Design review of a minibinder against a Citrobacter DNA breaking-rejoining protein

The target was a DNA breaking-rejoining protein from Citrobacter, possibly a single domain of it.

Target sequence: MFCGSLLLATVPAHAAYKADETHVIQFKKGTSGADIKGTITGDKTKDYTFVAKKGQTMQAVLKSAWPHPFMSIIAPGEQFIFDGMMSGDTYKNTLPASGKYTIRIYQKGAAKDEGKTNAFQLHMKITN

The starting design was a 71-residue minibinder with an N-terminal loop followed by two helices.

Starting sequence: QNFDFNSDGTVRSEGDPYALEILIKQSKKYIAYLREELRKNPGSPKLIAAYRRAVQKYRDFKREEAEELAQ

In silico complex, binder last:
């Protein structure tokens, strides 16, 4: 034994984030786009996940009537590659890794704290 | 929240069936709010830009609504 060996039992210890809703997106065969409509209420979050490859270009646009909600984009390995609160409602860039990506929809400030419900459209397209 | 997928597992235009209606209602409310703020500050470049963006978004949502009803 070997416990210490375990090495790898250094405790990363962090509880994994879990959205209030998680939706898997699979693109239509021969296409690379999606149009998704939904709502966000208060402090709830929605994650939209998909698989993509390094070097593909993605455009993701979040539309809403009010200045909420926001989106973040998380690359494989929990790497945040877009913070919509800082950078706005549009992401367009070459994807840095192959694997599972997450677009996270959420609210901050009064919208979060007062339990506001805001509708959104998420438009996304991946090209080679 | 409900998302419809094609039979082959791909994603199409879908989601909460009421979201577009809510977007239109919220757009009207936000435009009304911005009109009132513009009445208080008629020359504000930030408010003018926000108002123009809000009106264009409303028009886009209404166009999408009309397209969905025509199907």
């Amino acid at each position: 034994m070997f416990c210490g060996s375990l090495l790898l039992a250094t405790v990363p210890a962090h509880a994994a984030y879990k959205a209030d809703e998680t939706h898997v997106i699979q693109f239509k065969k021969g296409t690379s786009g999606a149009d998704i409509k939904g709502t966000i209420t208060g402090d709830k979050t929605k994650d939209y996940t998909f698989v993509a490859k390094k070097g593909q270009t993605m455009q993701a646009v979040l539309k809403s009537a009010w200045p909420h909600p926001f989106m973040s984009i998380i690359a494989p390995g929990e790497q945040f590659i877009f913070d919509g609160m800082m950078s706005g409602d549009t992401y367009k860039n070459t994807l840095p890794a192959s694997g599972k990506y997450t677009i996270r929809i959420y609210q901050k400030g009064a919208a979060k704290d007062e339990g506001k419900t805001n509708a959104f459209q998420l438009h996304m397209k991946i090209t080679n | 929240q409900n998302f419809d997928f094609n039979s082959d597992g791909t994603v199409r235009s879908e989601g909460d069936p009421y979201a577009l209606e809510i977007l239109i209602k919220q757009s009207k409310k936000y435009i009304a709010y911005l009109r009132e703020e513009l009445r208080k500050n008629p020359g504000s470049p930030k408010l003018i830009a926000a108002y123009r963006r809000a009106v264009q978004k409303y028009r886009d949502f209404k166009r999408e609504e009309a397209e969905e009803l025509a199907q």

The site spanned the target's strand from Gly33 to Thr39, the strand from Thr117 to Lys125, and the loop from Ser64 to Pro67. The binder's N-terminal loop ran along the first strand, and its helices covered the rest. All structures and effects of mutations described here were inferred from computational predictions, and none was measured. In each round, a script mutated the parent sequence, meaning the best design so far, and the variant was compared with it.

Round 1 combined L20A and Q26H in the first helix, and predicted binding was weaker. In the parent, Leu20 lay against the target's Lys37, while Gln26 rested on Trp66 and hydrogen-bonded to the backbone of Thr117 and Ala119. The variant could not be placed reliably. A shorter side chain at 20 or a rigid ring at 26 might have disrupted these contacts, but their effects could not be separated.

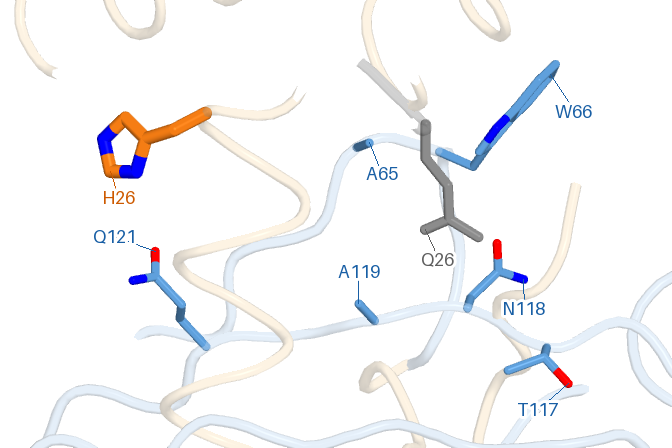
Q26H overlaid on the parent's pose near target Trp66, Thr117 and Ala119, with the old side chain gray, the new one orange and target residues blue. In every panel, a dashed line is a polar contact in that particular model; the text counts only contacts that most of the models share.

Round 2 tried Q26E, and predicted binding was much stronger. Glu26 gave up the glutamine's bonds to Thr117 and Ala119 but stayed against the target's Trp66, gained hydrogen bonding to it and formed a salt bridge with Lys116. A carboxylate probably suited this spot because an indole NH and a lysine lay nearby. The variant became the parent sequence.

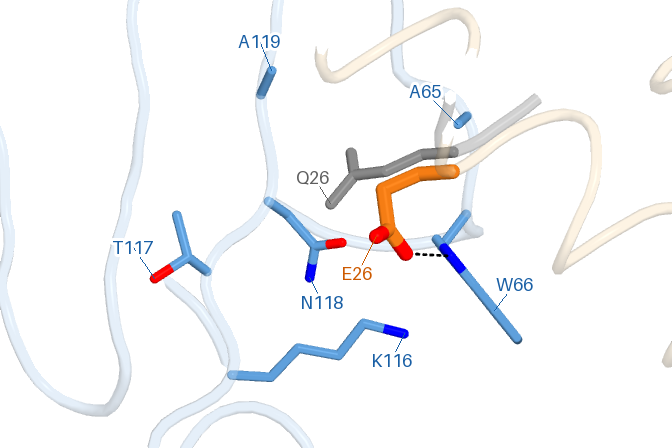
Q26E beside target Trp66, Lys116, Thr117 and Ala119.

Round 3 paired Y33H in the first helix with K57R in the second, leaving predicted binding unchanged. His33 met the target's Trp66 as the tyrosine had. Arg57 kept the lysine's hydrogen bond to the Ser64 backbone and added a salt bridge with Asp89. Meanwhile, the binder's Glu26 lost its packing on Trp66 and its bridge to Lys116, so gains and losses may have cancelled. Neither mutation was kept.

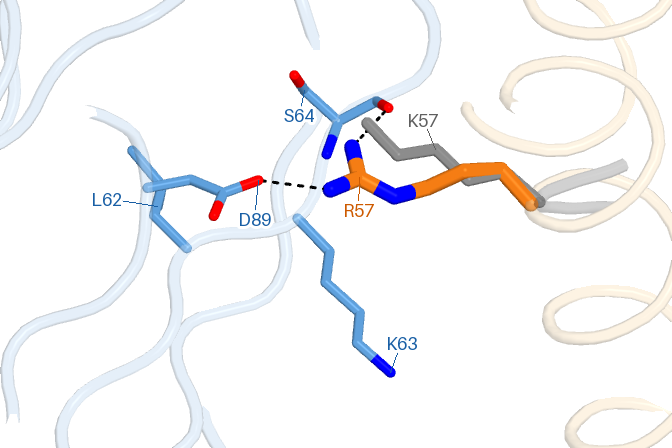
K57R with target Ser64 and Asp89.

In round 4, the loop mutation D16M was predicted to be severely damaging. Asp16 had formed a backbone hydrogen bond with the target's Lys37, whereas Met16 only grazed that residue. The binder shifted, loosening contacts at its Leu23 and Glu26. Since methionine has the same backbone groups, the short, polar aspartate may have been helping to hold the loop in place. The parent was retained.

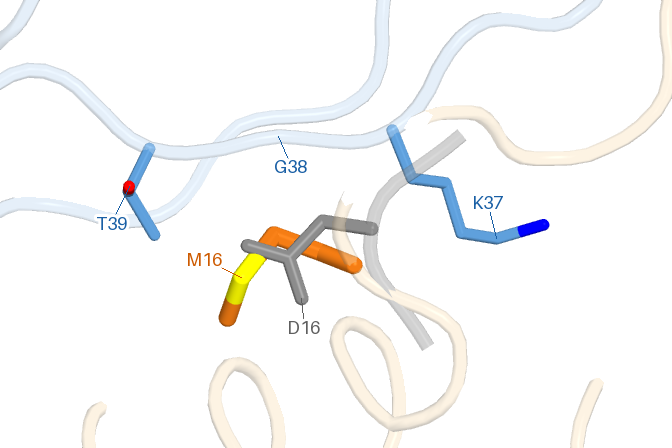
D16M next to target Lys37, Gly38 and Thr39.

Round 5 introduced F5D, S13H, E14M and D16R into the same loop, and predicted binding was sharply reduced. Previously, Phe5 had leaned on the target's Lys28, Ser13 had brushed Asp35 and Lys37, Glu14 had paired with the backbone of both, and Asp16 with that of Lys37. No dependable pose emerged, and the variant was dropped. Losing Asp16 was a plausible cause, given round 4, though any of the mutations could have contributed.

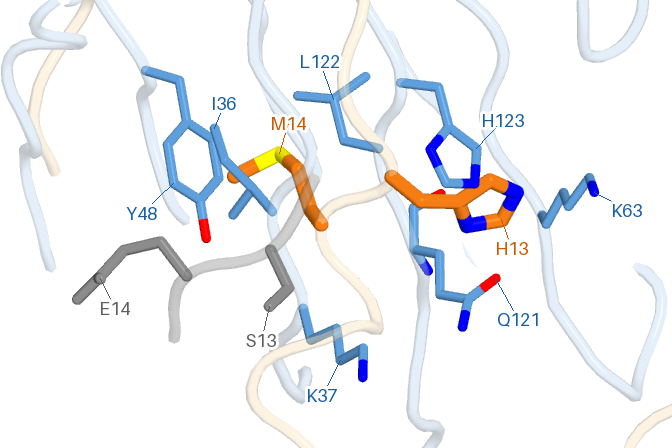
E14M and S13H overlaid on the parent's pose near target Ile36, Lys37 and His123.

The round 6 set, D16I, Y33F, F61M and E64M, was computed to be highly unfavorable. It replaced Asp16 again, along with Tyr33 on the target's Trp66 and Phe61 at the fringe of Ser64 and Gln121. It also removed the salt bridge from Glu64 to the target's Lys37 and its hydrogen bond to Gln121. The binder's position became uncertain, perhaps because two acids near a lysine had turned hydrophobic. The set was discarded.

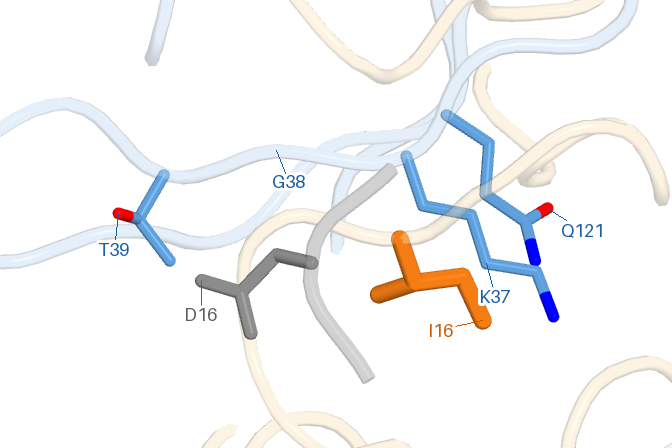
D16I overlaid on the parent's pose beside target Lys37, Gly38 and Thr39.

Round 7 made the single mutation L23F, which was expected to reduce affinity greatly. Leu23, in the first helix, had nestled against the target's Ser64, Ala119, Phe120 and Gln121. With phenylalanine there, the model found no convincing arrangement, suggesting that the space could not take a broad, rigid ring. Leucine stayed.

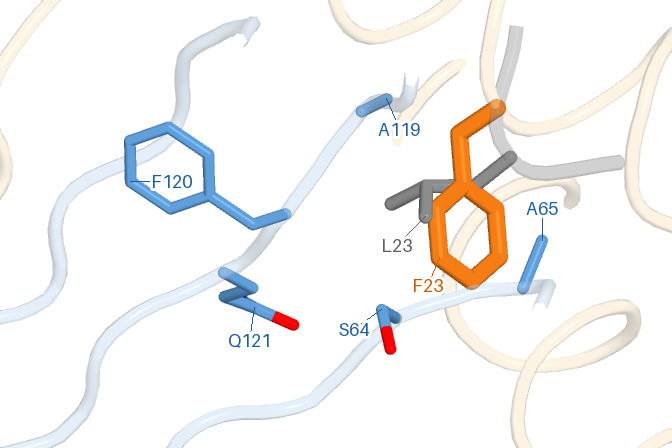
L23F among target Ser64, Ala119, Phe120 and Gln121.

In round 8, D8E was predicted to be tolerated, without any gain, and was not kept. Neither acid at this loop position made lasting contact with the target. The bridge from the binder's Glu26 to Lys116 disappeared at no evident cost, suggesting that it was not the whole reason for the round 2 result.

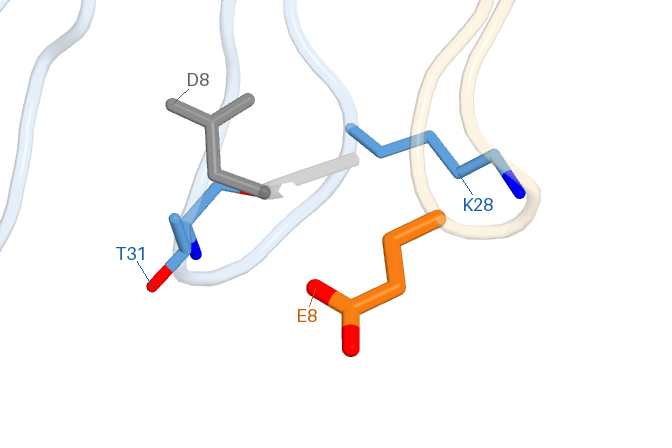
D8E near target Lys28 and Thr31, with the old binder overlaid on the new pose.

Round 9 tested F61W in the second helix, and predicted binding was improved. Phe61 had scarcely reached the target's Ser64 and Gln121. Trp61 lay across Lys63, Ser64 and Ala65 and hydrogen-bonded to Gln121, so the larger ring, with its NH donor, appeared to fill unused space. Elsewhere, the binder's Ala19 and Leu20 gained contact with Gly38 and Lys37, respectively, while Leu23 lost some packing and Glu26 lost its salt bridge. F61W was carried forward.

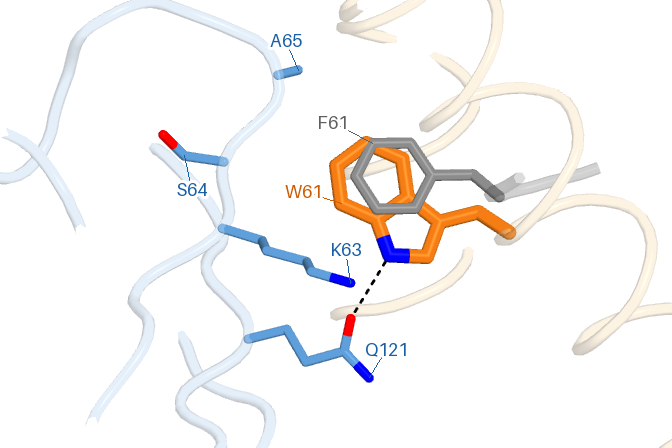
F61W with target Lys63, Ser64, Ala65 and Gln121.

With L23Y in round 10, predicted binding was far weaker. The parent's Leu23 sat on the target's Ala119 and Phe120, and the tyrosine variant had no trustworthy pose. Together with round 7, this pointed to a space too tight for an aromatic ring, with or without a hydroxyl. The parent stood.

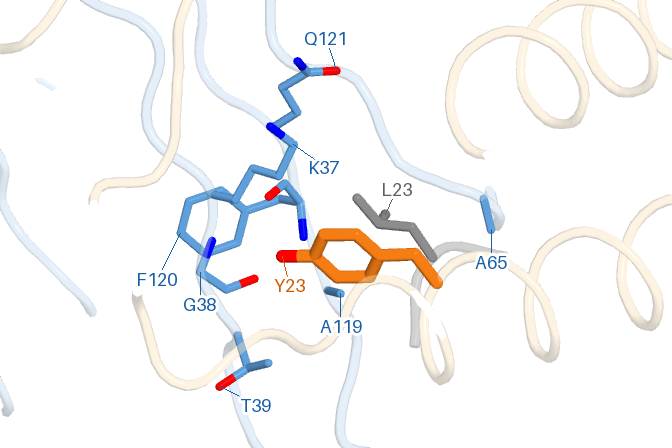
L23Y overlaid on the parent's pose near target Lys37, Ala119 and Phe120.

Round 11 brought K29E in the first helix and K62L in the second, a pair computed to be favorable. Position 29 only skimmed the target's Trp66 before and after, and position 62 had no persistent contact. The binder's Glu26 traded a hydrogen bond to Trp66 for one to the Ala119 backbone and contact with Asn118. These contacts did not clearly explain the gain, although removing positive charge might have helped at a lysine-rich site. Both mutations entered the parent sequence.

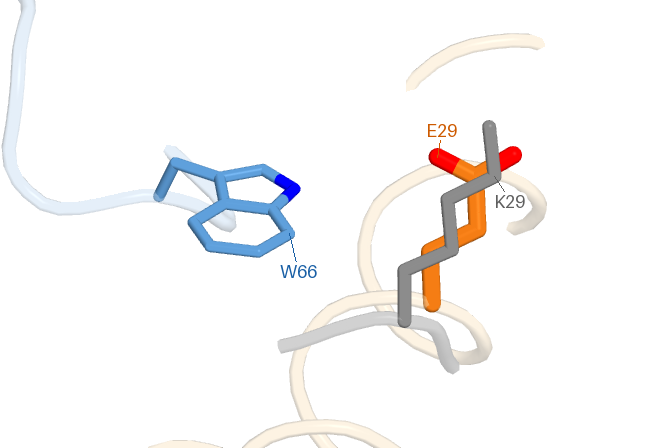
K29E beside target Trp66.

Round 12 tried A19M in the first helix, and predicted binding was reduced. Methionine kept the alanine's contacts with the target's Lys37 and Gly38 and extended to Thr39, but the binder's Ile22 came away from Ala119, even as Glu26 settled against it. The extra bulk may have disturbed the seating of the helix. Alanine was retained.

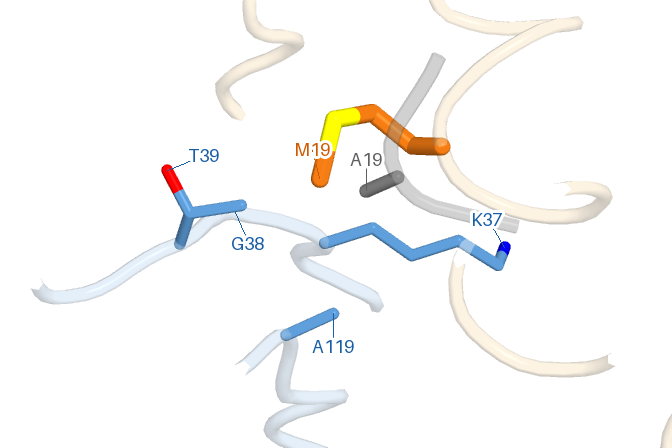
A19M against target Lys37, Gly38, Thr39 and Ala119.

Round 13 tested E64D in the second helix, and predicted binding was essentially the same. Asp64 preserved the salt bridge with the target's Lys37. Being shorter, it lost the hydrogen bond to Gln121 but also avoided the like charge of Asp35, possibly an even trade. The parent did not change.

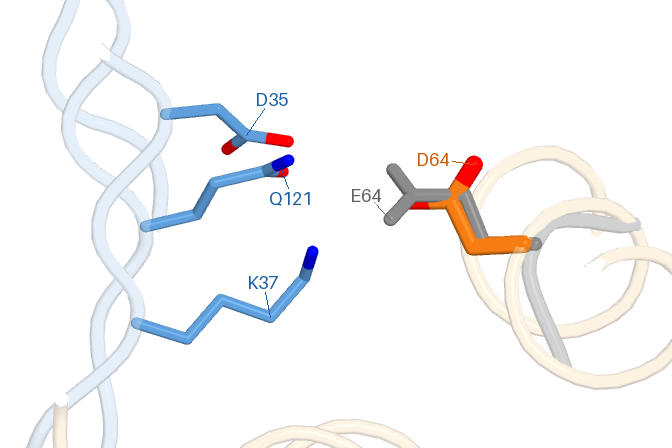
E64D with target Asp35, Lys37 and Gln121.

Round 14 combined V11Q, S13I, Y18E and E64D, which together were expected to enhance affinity. Gln11 kept the valine's backbone bonds to the target's Gly33 and Asp35, while its packing moved from Ala34 to Lys28. Ile13 preserved the serine's backbone bond to Asp35 and covered Ala34 as well as Ile36, a sensible match between nonpolar side chains. Glu18 reached Thr39, where tyrosine had made no stable contact, and Asp64 lay against Lys37 with its salt bridge intact.

The binder's Asp8 also gained a hydrogen bond to His123, and its Thr10 met His123 and Lys125, though Glu26 left Asn118 and Ala119. Since E64D alone had been neutral, the gain probably involved the other mutations, but none was isolated. All four were carried forward.

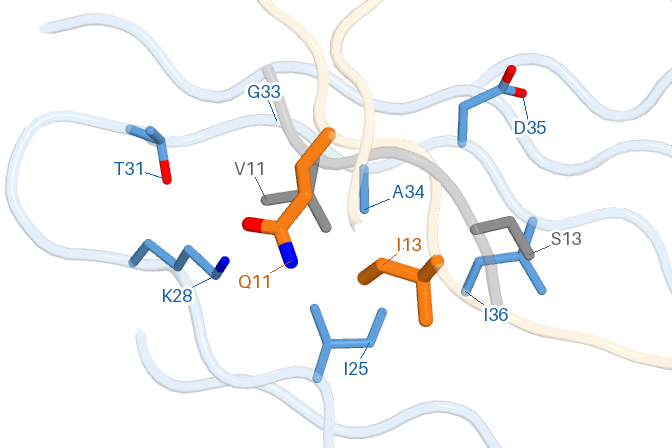
V11Q and S13I along target Lys28, Gly33, Ala34, Asp35 and Ile36.

In round 15, F3Y made no difference to predicted binding. Phe3, near the start of the loop, had rested on the target's Lys28, whereas Tyr3 found no regular partner. That contact therefore seemed dispensable. The mutation was not adopted.

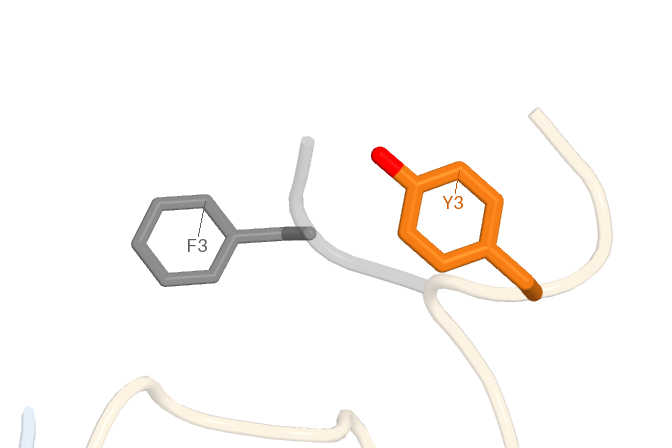
F3Y with the old binder overlaid on the new pose and no target residue close enough to be drawn.

Round 16 joined F3V with D16N, a combination predicted to be damaging. Val3 lost the contact with the target's Lys28. In this parent, Asp16 bonded to the Lys37 backbone, lay on Gly38, hydrogen-bonded to the backbone and side chain of Thr39, and formed a salt bridge with Lys46. Asn16 retained only side-chain bonding to Thr39. Given round 15, loss of the aspartate was the likelier cause, although it was not tested separately here. The parent was kept.

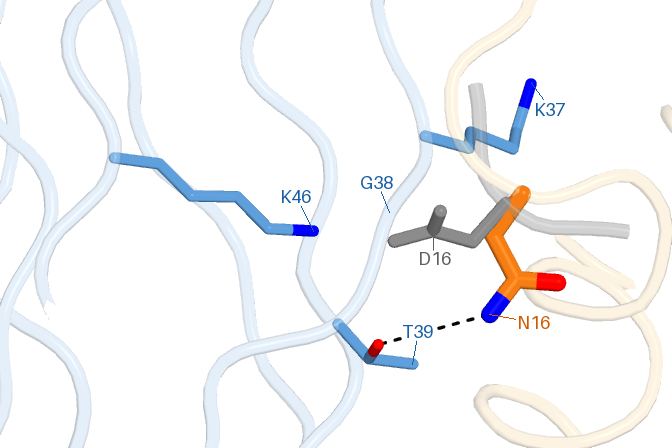
D16N with target Lys37, Gly38, Thr39 and Lys46.

The best design overall came from round 14 and carried V11Q, S13I, Y18E, Q26E, K29E, F61W, K62L and E64D. Its interface was modelled with confidence, and its predicted binding was much stronger than that of the starting design.

Final sequence: QNFDFNSDGTQRIEGDPEALEILIKESKEYIAYLREELRKNPGSPKLIAAYRRAVQKYRDWLRDEAEELAQ

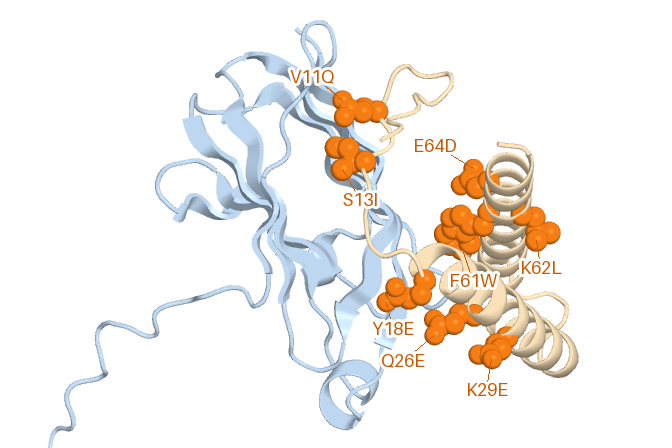
The final complex, with the target pale blue, the binder pale orange and side chains that differ from the start shown as orange spheres.

The predictions favored a binder whose loop paired with the target's backbone from Gly33 to Lys37, with Ile13 over Ala34 and Ile36 as part of a beneficial set, and with Asp16 facing Thr39 and Lys46. On the first helix, they favored a small residue at 19, leucine at 23 against Ala119 and Phe120, and glutamate at 26 beside Trp66, which the binder's Tyr30 and Tyr33 also covered. On the second, they favored tryptophan at 61 over the target's Lys63 to Ala65, and accepted either acid at 64 opposite Lys37. They argued against aromatic rings at 23, methionine at 19 and replacing Asp16, since every variant lacking that aspartate had weaker predicted binding.